# A nanobody against a bacterial nucleotidyl transferase domain

The starting design is a nanobody that sits on its target, a bacterial polymerase nucleotidyl transferase domain-containing protein, mainly through CDR2 and CDR3. These loops span a helix near the target's N-terminus and the neighbouring C-terminal stretch. All structures and binding changes here are computational predictions, not experimental observations.

Target sequence: MDNPNLTKNQKAALQGYLGILQRNYQDKILQVVLFGSVARGECDQESDIDLLVVLKNGDRRLRDEISMASFDLILKYDVILSPMVMDRETYEWHKRYKDPLYNSIKKDGIDLWMKR

Starting nanobody: QVQLVESGGGLVQTGGSLRLSCAASGRTSSIYNMGWFRQAPGKEREFVSSITWKLGLTFYANSVKGRFTISRDNAKNTVYLQMNSLKAEDTAVYYCAAVSRPVYEELLVSDVDYWGQGTQVTVSS

Computed backbone of the complex, before any changes:
Amino acid sequence: MDNPNLTKNQKAALQGYLGILQRNYQDKILQVVLFGSVARGECDQESDIDLLVVLKNGDRRLRDEISMASFDLILKYDVILSPMVMDRETYEWHKRYKDPLYNSIKKDGIDLWMKR
Amino acid sequence: QVQLVESGGGLVQTGGSLRLSCAASGRTSSIYNMGWFRQAPGKEREFVSSITWKLGLTFYANSVKGRFTISRDNAKNTVYLQMNSLKAEDTAVYYCAAVSRPVYEELLVSDVDYWGQGTQVTVSS
């Protein structure tokens, strides 16, 4: 079975969030990656949907806006949707040091965004 | 560079069911979404349903929600459209569509990079 083990509500929340990102923030986003247990197929209905969102150039307000866009979906679908939003420079630090976050993304991450 | 071949169309009575298939070949690694549009005589081609290749996220036009189900078989590079409770207004040529970038909402005709040749679905009273 090639399909992810997401529940109906988890899919709906993820679908809604990705739609918001594409409609409202397309030009601000460099990358969106699903990672963690959901990306590994080791999930259940209580699992976090962990997303990395890398901004091309972001300030604190923009990062907060993008994070907060998930809140209505979390409430609507009763799921755990966890965007980790950072700017390009911050993510480059993770890549440079090859820390556990970067290694998780590299090993198991599912890229959900069109590269520019 | 991507070829799409539809099958499964035909004539069916109101309330009946049909299952459409669309097989993709060629440079299929470039496909991010596949889906279905339809065009009735004298009308514009309209969105019916789509599915993302990663994660299997699905989208439906309001007119078909609850009656149609899109699914995929990644091993065969094939999408299916199960059409139940068919109505006369579903009569159209159904076109398979493939998109070479991810789209996380209903597809527009302008999003589509590859079209199939179409398969006729006719629902008689």

Numbering runs sequentially along each chain and follows no antibody scheme. In CDR2, L55 rests against target P4, L34 and L112, while L57, T58 and F59 gather around target Q15 on the helix. In CDR3, Y104 bridges target L18 and L112, R101 and P102 lean on target M114, and E105 forms a salt bridge with target R23. From the binder's framework, R72 hydrogen-bonds to target N3.

## CDR3 between the helix and the C-terminal stretch

The first mutant is L57I+S100D+Y104E. In the parent, L57 lies against target K11 and Q15, and S100 grazes target M114. Y104 contacts target L18 and L112, hydrogen-bonding through its hydroxyl to the L112 backbone and through its own backbone to target Q22. The combination is predicted to diminish binding sharply, and it has no reliable placement on the target. A carboxylate between leucines is a plausible culprit, but the three mutations cannot be separated here.

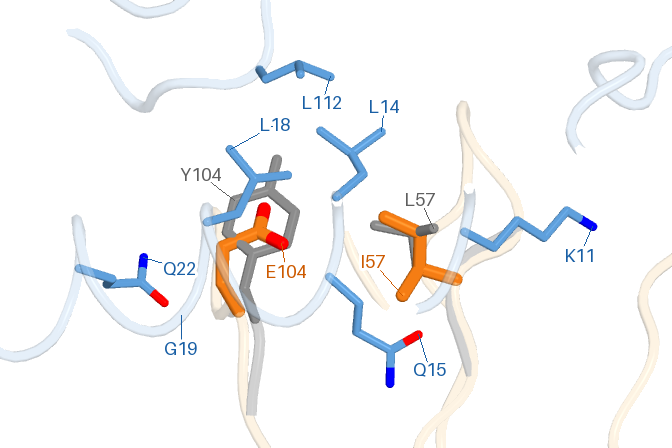
Y104E and L57I are overlaid on the parent's pose, old side chains gray and new ones orange, with target residues including K11, Q15, L18 and L112 in blue. Only one of the repeated predictions is pictured each time, with dashes for its possible hydrogen bonds; a bond that most other predictions lack is treated as absent in the text.

Y104S changes only the tyrosine, replacing the ring between target L18 and L112 with a short polar side chain. This is predicted to diminish binding, and the model settles on no clear complex. Serine keeps a hydroxyl, but is probably too short to fill the space or reach the target backbone.

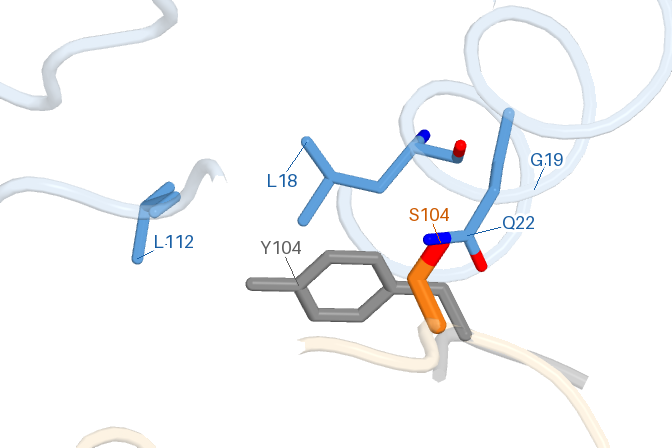
Y104S is overlaid on the parent's pose beside target L18, G19, Q22 and L112.

Y104F keeps the ring and removes the hydroxyl that bonds to the backbone of target L112. Predicted binding diminishes greatly, again without a dependable pose. The site seems to need a hydroxyl held at tyrosine's reach, although the contacts do not explain why phenylalanine fares worse than serine.

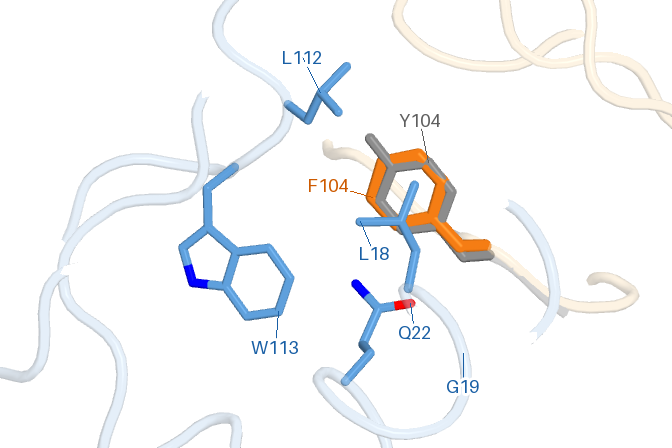
Y104F is overlaid on the parent's pose among target L18, Q22, L112 and W113.

L55I+P102T+Y104F combines that mutation with two others. Binder L55 contacts target P4, L34 and L112, while P102 leans on target M114 and makes a backbone hydrogen bond to target Q22. Together they are predicted to diminish binding severely, leaving the docking uncertain. Y104F could account for this by itself, so we learn little about its companions.

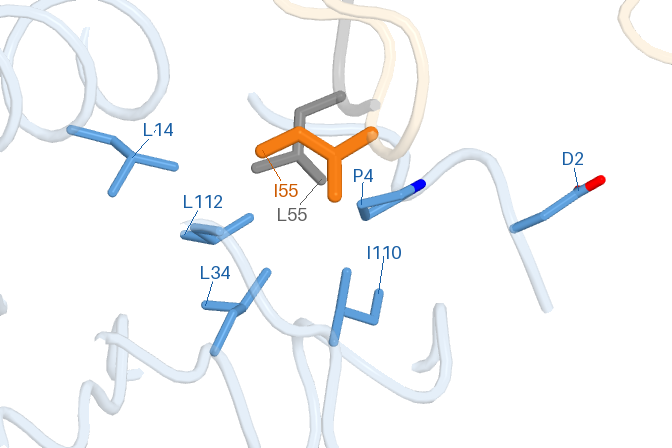
L55I is shown with nearby target residues, including P4, L14, L34 and L112.

## Along CDR2

T58R alters a residue that holds target Q15 through a backbone hydrogen bond. The mutation is predicted to diminish binding markedly, and no trustworthy complex emerges. Arginine has the same backbone groups, so the contact alone offers no explanation. Perhaps the β-branched threonine helps keep this segment in shape.

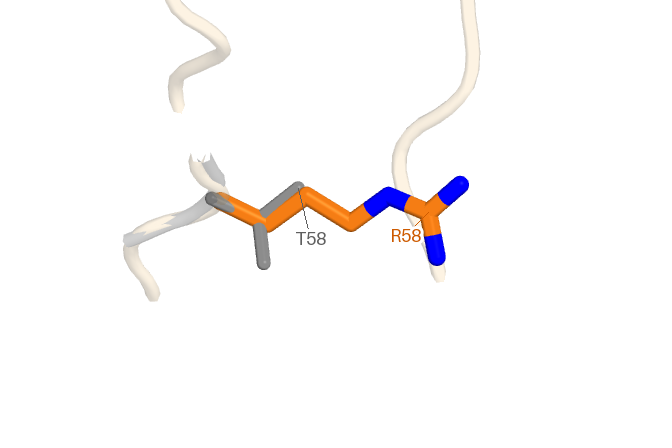
T58R is overlaid on the parent's pose, with no target residue near enough to draw.

G56V adds a branched side chain where glycine only brushes target K11. The model predicts diminished binding and cannot place the nanobody with confidence. Glycine tolerates backbone angles that valine does not, which may matter in the turn between binder L55 and L57.

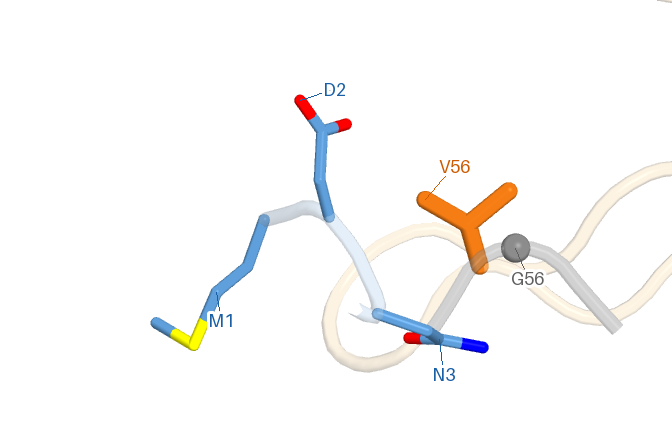
G56V is shown near target M1, D2 and N3.

W53L shrinks a tryptophan that has no persistent contact with the target. It is predicted to boost binding, and this mutant becomes the parent. L53 merely grazes target N3, but binder Y32 now settles against target M114. The benefit is probably indirect, with the smaller residue letting the surrounding loops seat differently.

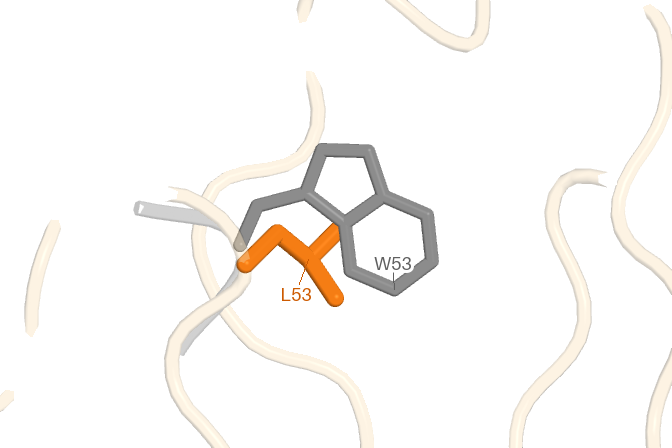
W53L is shown with no target residue close enough to include.

## The loops facing target D111 to M114

P102K puts a long, positively charged side chain in place of the proline that touches target M114 and bonds through its backbone to target Q22. Binding is predicted to diminish steeply, with no well-defined pose. The loop may miss proline's rigidity, or lysine may be a poor fit at this spot.

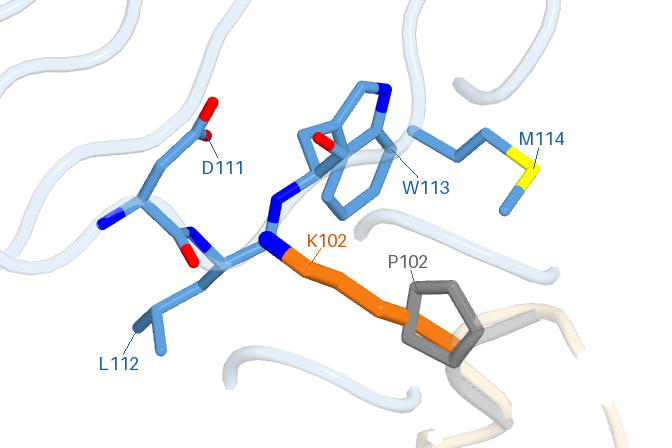
P102K is overlaid on the parent's pose beside target D111, L112, W113 and M114.

K54N+F59Y+P102N replaces the same proline along with K54, which hydrogen-bonds to the backbone of target D111, and F59, which rests on target Q15. This set is predicted to boost binding, and all three mutations are carried forward. N102 keeps the backbone bond to target Q22 and adds a hydrogen bond to the backbone of target W113. N54 gives up its predecessor's bond and only skims the surface, Y59 stays on target Q15, and binder R72 gains a salt bridge with target D2. No single mutation can take the credit, but proline is evidently dispensable in this setting.

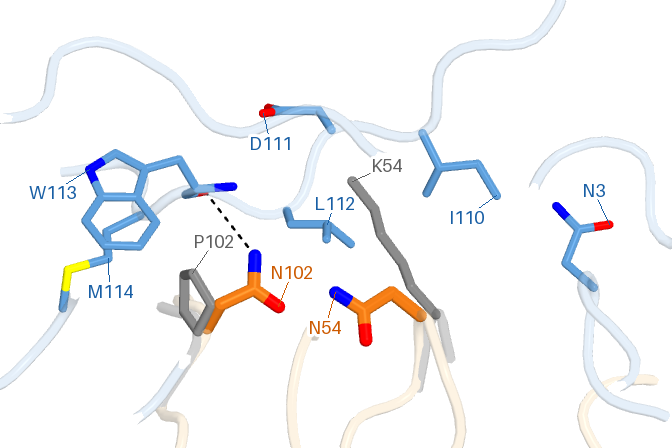
P102N and K54N are shown with target N3 and the stretch from I110 to M114.

## The helix face and the target's C-terminus

L57Y enlarges a leucine that, in the new parent, nestles against target K11, L14 and Q15. It is predicted to diminish binding substantially, and its position on the target is unresolved. A long, flat ring probably cannot fit the space between helical turns as leucine does.

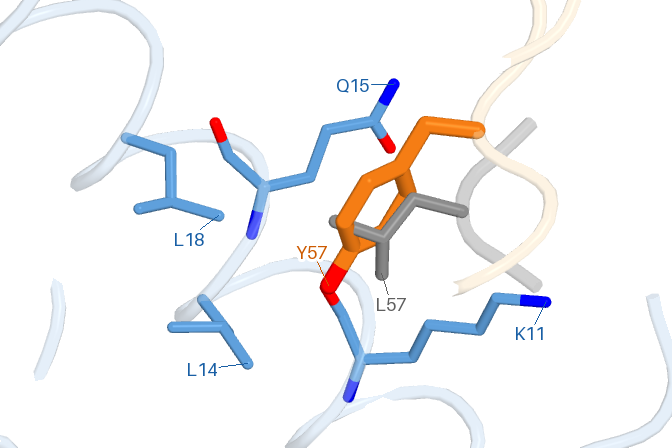
L57Y is shown against target K11, L14, Q15 and L18.

D113N neutralizes a CDR3 aspartate that forms a salt bridge with target R116. The expected effect is diminished binding. N113 makes no lasting target contact, and the bridge from binder R72 to target D2 also disappears. Since asparagine is nearly the same size as aspartate, the missing charge is the likely cause.

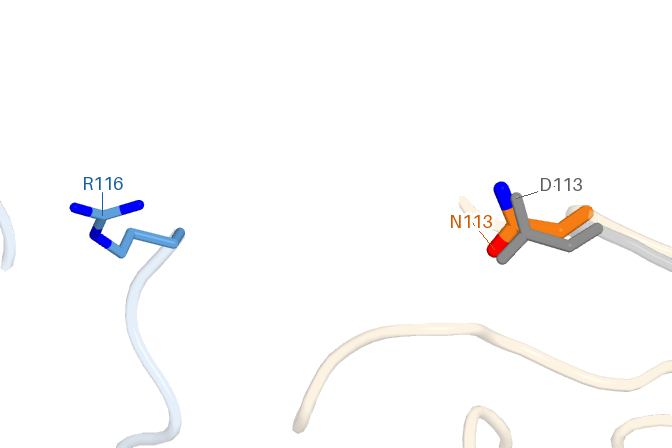
Binder D113N is shown beside target R116.

In I31T+N102Y+Y104F, the first mutation falls on a CDR1 residue with no consistent target contact. The other two remove side chains that hydrogen-bond to the target backbone, N102 at W113 and Y104 at L112. The mutant is predicted to diminish binding heavily and yields no credible pose. Losing that grip on the backbone is a reasonable explanation, though Y104F was already costly alone and the other mutations cannot be judged separately.

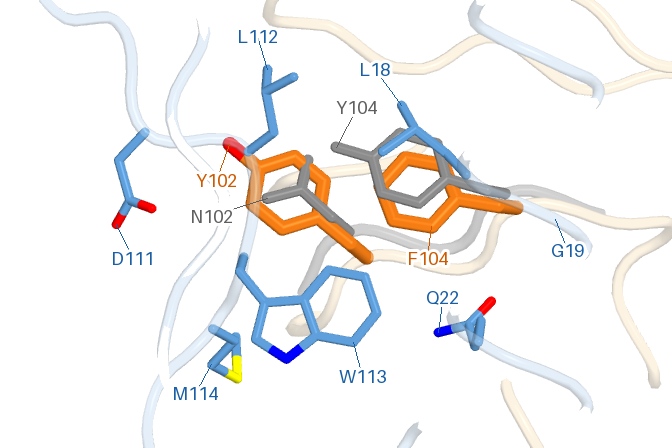
Y104F and N102Y are shown with target L18, Q22 and D111 through M114.

## The CDR2 leucines

L55A trims the leucine lying against target P4 and L112 to a methyl group. The calculation has binding greatly diminished, with no reliable bound arrangement. Alanine presumably falls short of this hydrophobic patch and leaves a gap where leucine excluded water.

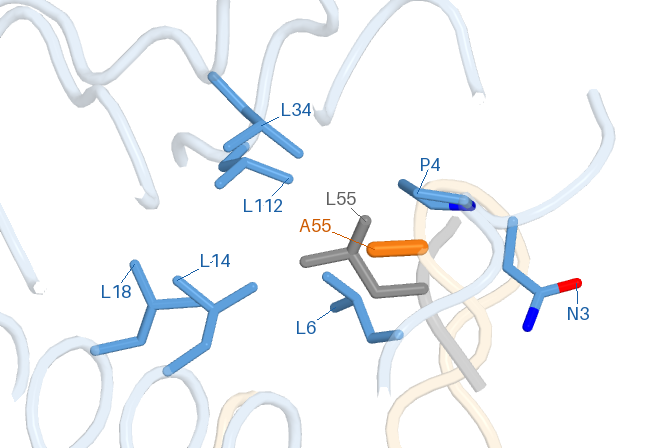
L55A is shown amid target residues including P4, L6, L14, L34 and L112.

L57I, now on its own, moves the branch point of the side chain that meets target K11, L14 and Q15. Even this is predicted to diminish binding sharply, and the pose becomes uncertain. Isoleucine matches leucine in size and is similarly hydrophobic, so this result and L57Y together suggest a site that selects for shape.

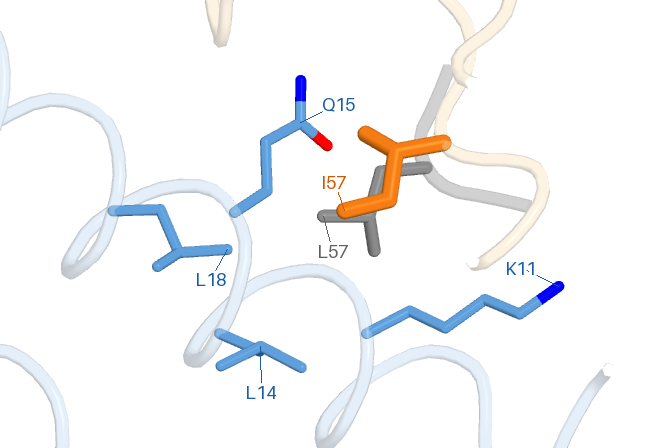
L57I is shown against target K11, L14, Q15 and L18.

## CDR3 along the target's tail

D113W exchanges the binder aspartate paired with target R116 for a large aromatic residue. This is predicted to diminish binding. The tryptophan finds no stable partner, and binder R72 loses its bridge to target D2, although L55 gains a backbone hydrogen bond to target N3. An indole can stack on arginine, but here it apparently cannot replace the charge, in line with D113N.

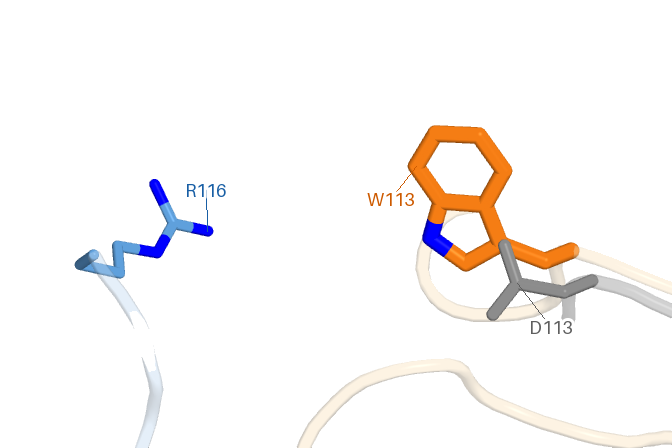
Binder D113W is shown beside target R116.

S100E places an acid where serine makes only glancing contact with target R116. The model predicts a boost in binding, and the mutant becomes the parent. E100 lightly touches target K115 and R116. Meanwhile, target Q22 loses its bond to the backbone of binder N102 and gains one to binder E105. E100 forms no salt bridge, so the benefit may come from general attraction to the basic tail or from the rearrangement around Q22.

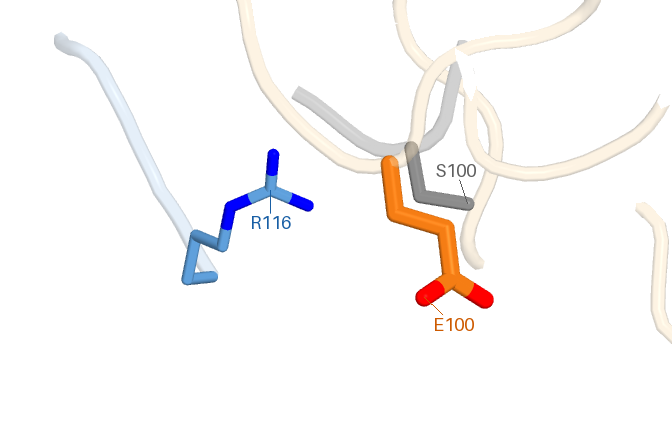
S100E is shown near target R116.

N102K replaces the asparagine that hydrogen-bonds to the backbone of target W113. It is predicted to diminish binding by a wide margin. Yet K102 looks well connected: it forms a salt bridge with target D111, bonds to the target backbone at D111 and W113, lies against target L112 and W113, and restores the backbone bond to target Q22. Binder E105 loses its bond to Q22, but the contacts do not explain so large a drop. Lysine also fared badly in place of proline, so the cost of confining and desolvating it may outweigh what it gains.

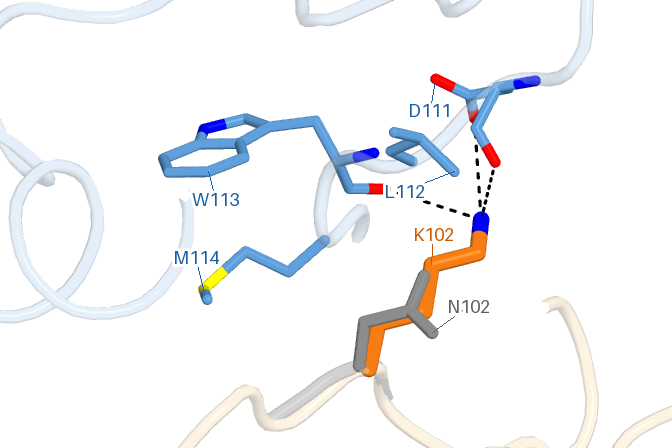
N102K is shown with target D111, L112, W113 and M114.

## The interface as a whole

The best design carries W53L+K54N+F59Y+S100E+P102N. Together these mutations are predicted to boost binding greatly over the starting nanobody, and the interface is modelled with confidence.

Final nanobody: QVQLVESGGGLVQTGGSLRLSCAASGRTSSIYNMGWFRQAPGKEREFVSSITLNLGLTYYANSVKGRFTISRDNAKNTVYLQMNSLKAEDTAVYYCAAVERNVYEELLVSDVDYWGQGTQVTVSS

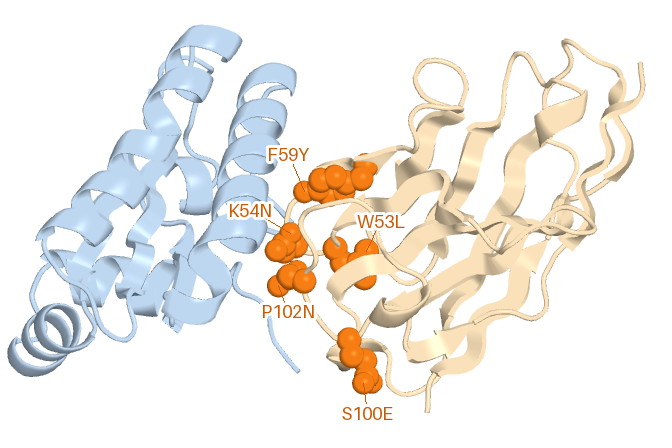
The whole final complex is shown with the target pale blue, the binder pale orange and the side chains that differ from the start as orange spheres.

The predictions favor a binder that keeps a closely fitted core. Position 104 needs tyrosine, with its ring against target L18 and L112 and its hydroxyl on the L112 backbone. Leucine at 55 covers target P4 and L112, and leucine at 57 fits the target helix at K11, L14 and Q15. Binder G56 and T58 are best retained too, probably for the shape they give CDR2.

Around that core, the predictions favor acidic CDR3 residues facing the target's basic tail, with D113 paired to target R116 and E100 nearby. Leucine is preferred to tryptophan at binder position 53. Asparagine at 102 reaches the backbone of target W113, though its benefit appears only in company with N54 and Y59.

The changes to avoid are removing the hydroxyl or ring of Y104, shortening L55, reshaping L57, neutralizing D113, and placing valine at 56, arginine at 58 or lysine at 102. On this surface, even a conservative mutation or one that adds contacts can greatly diminish predicted binding.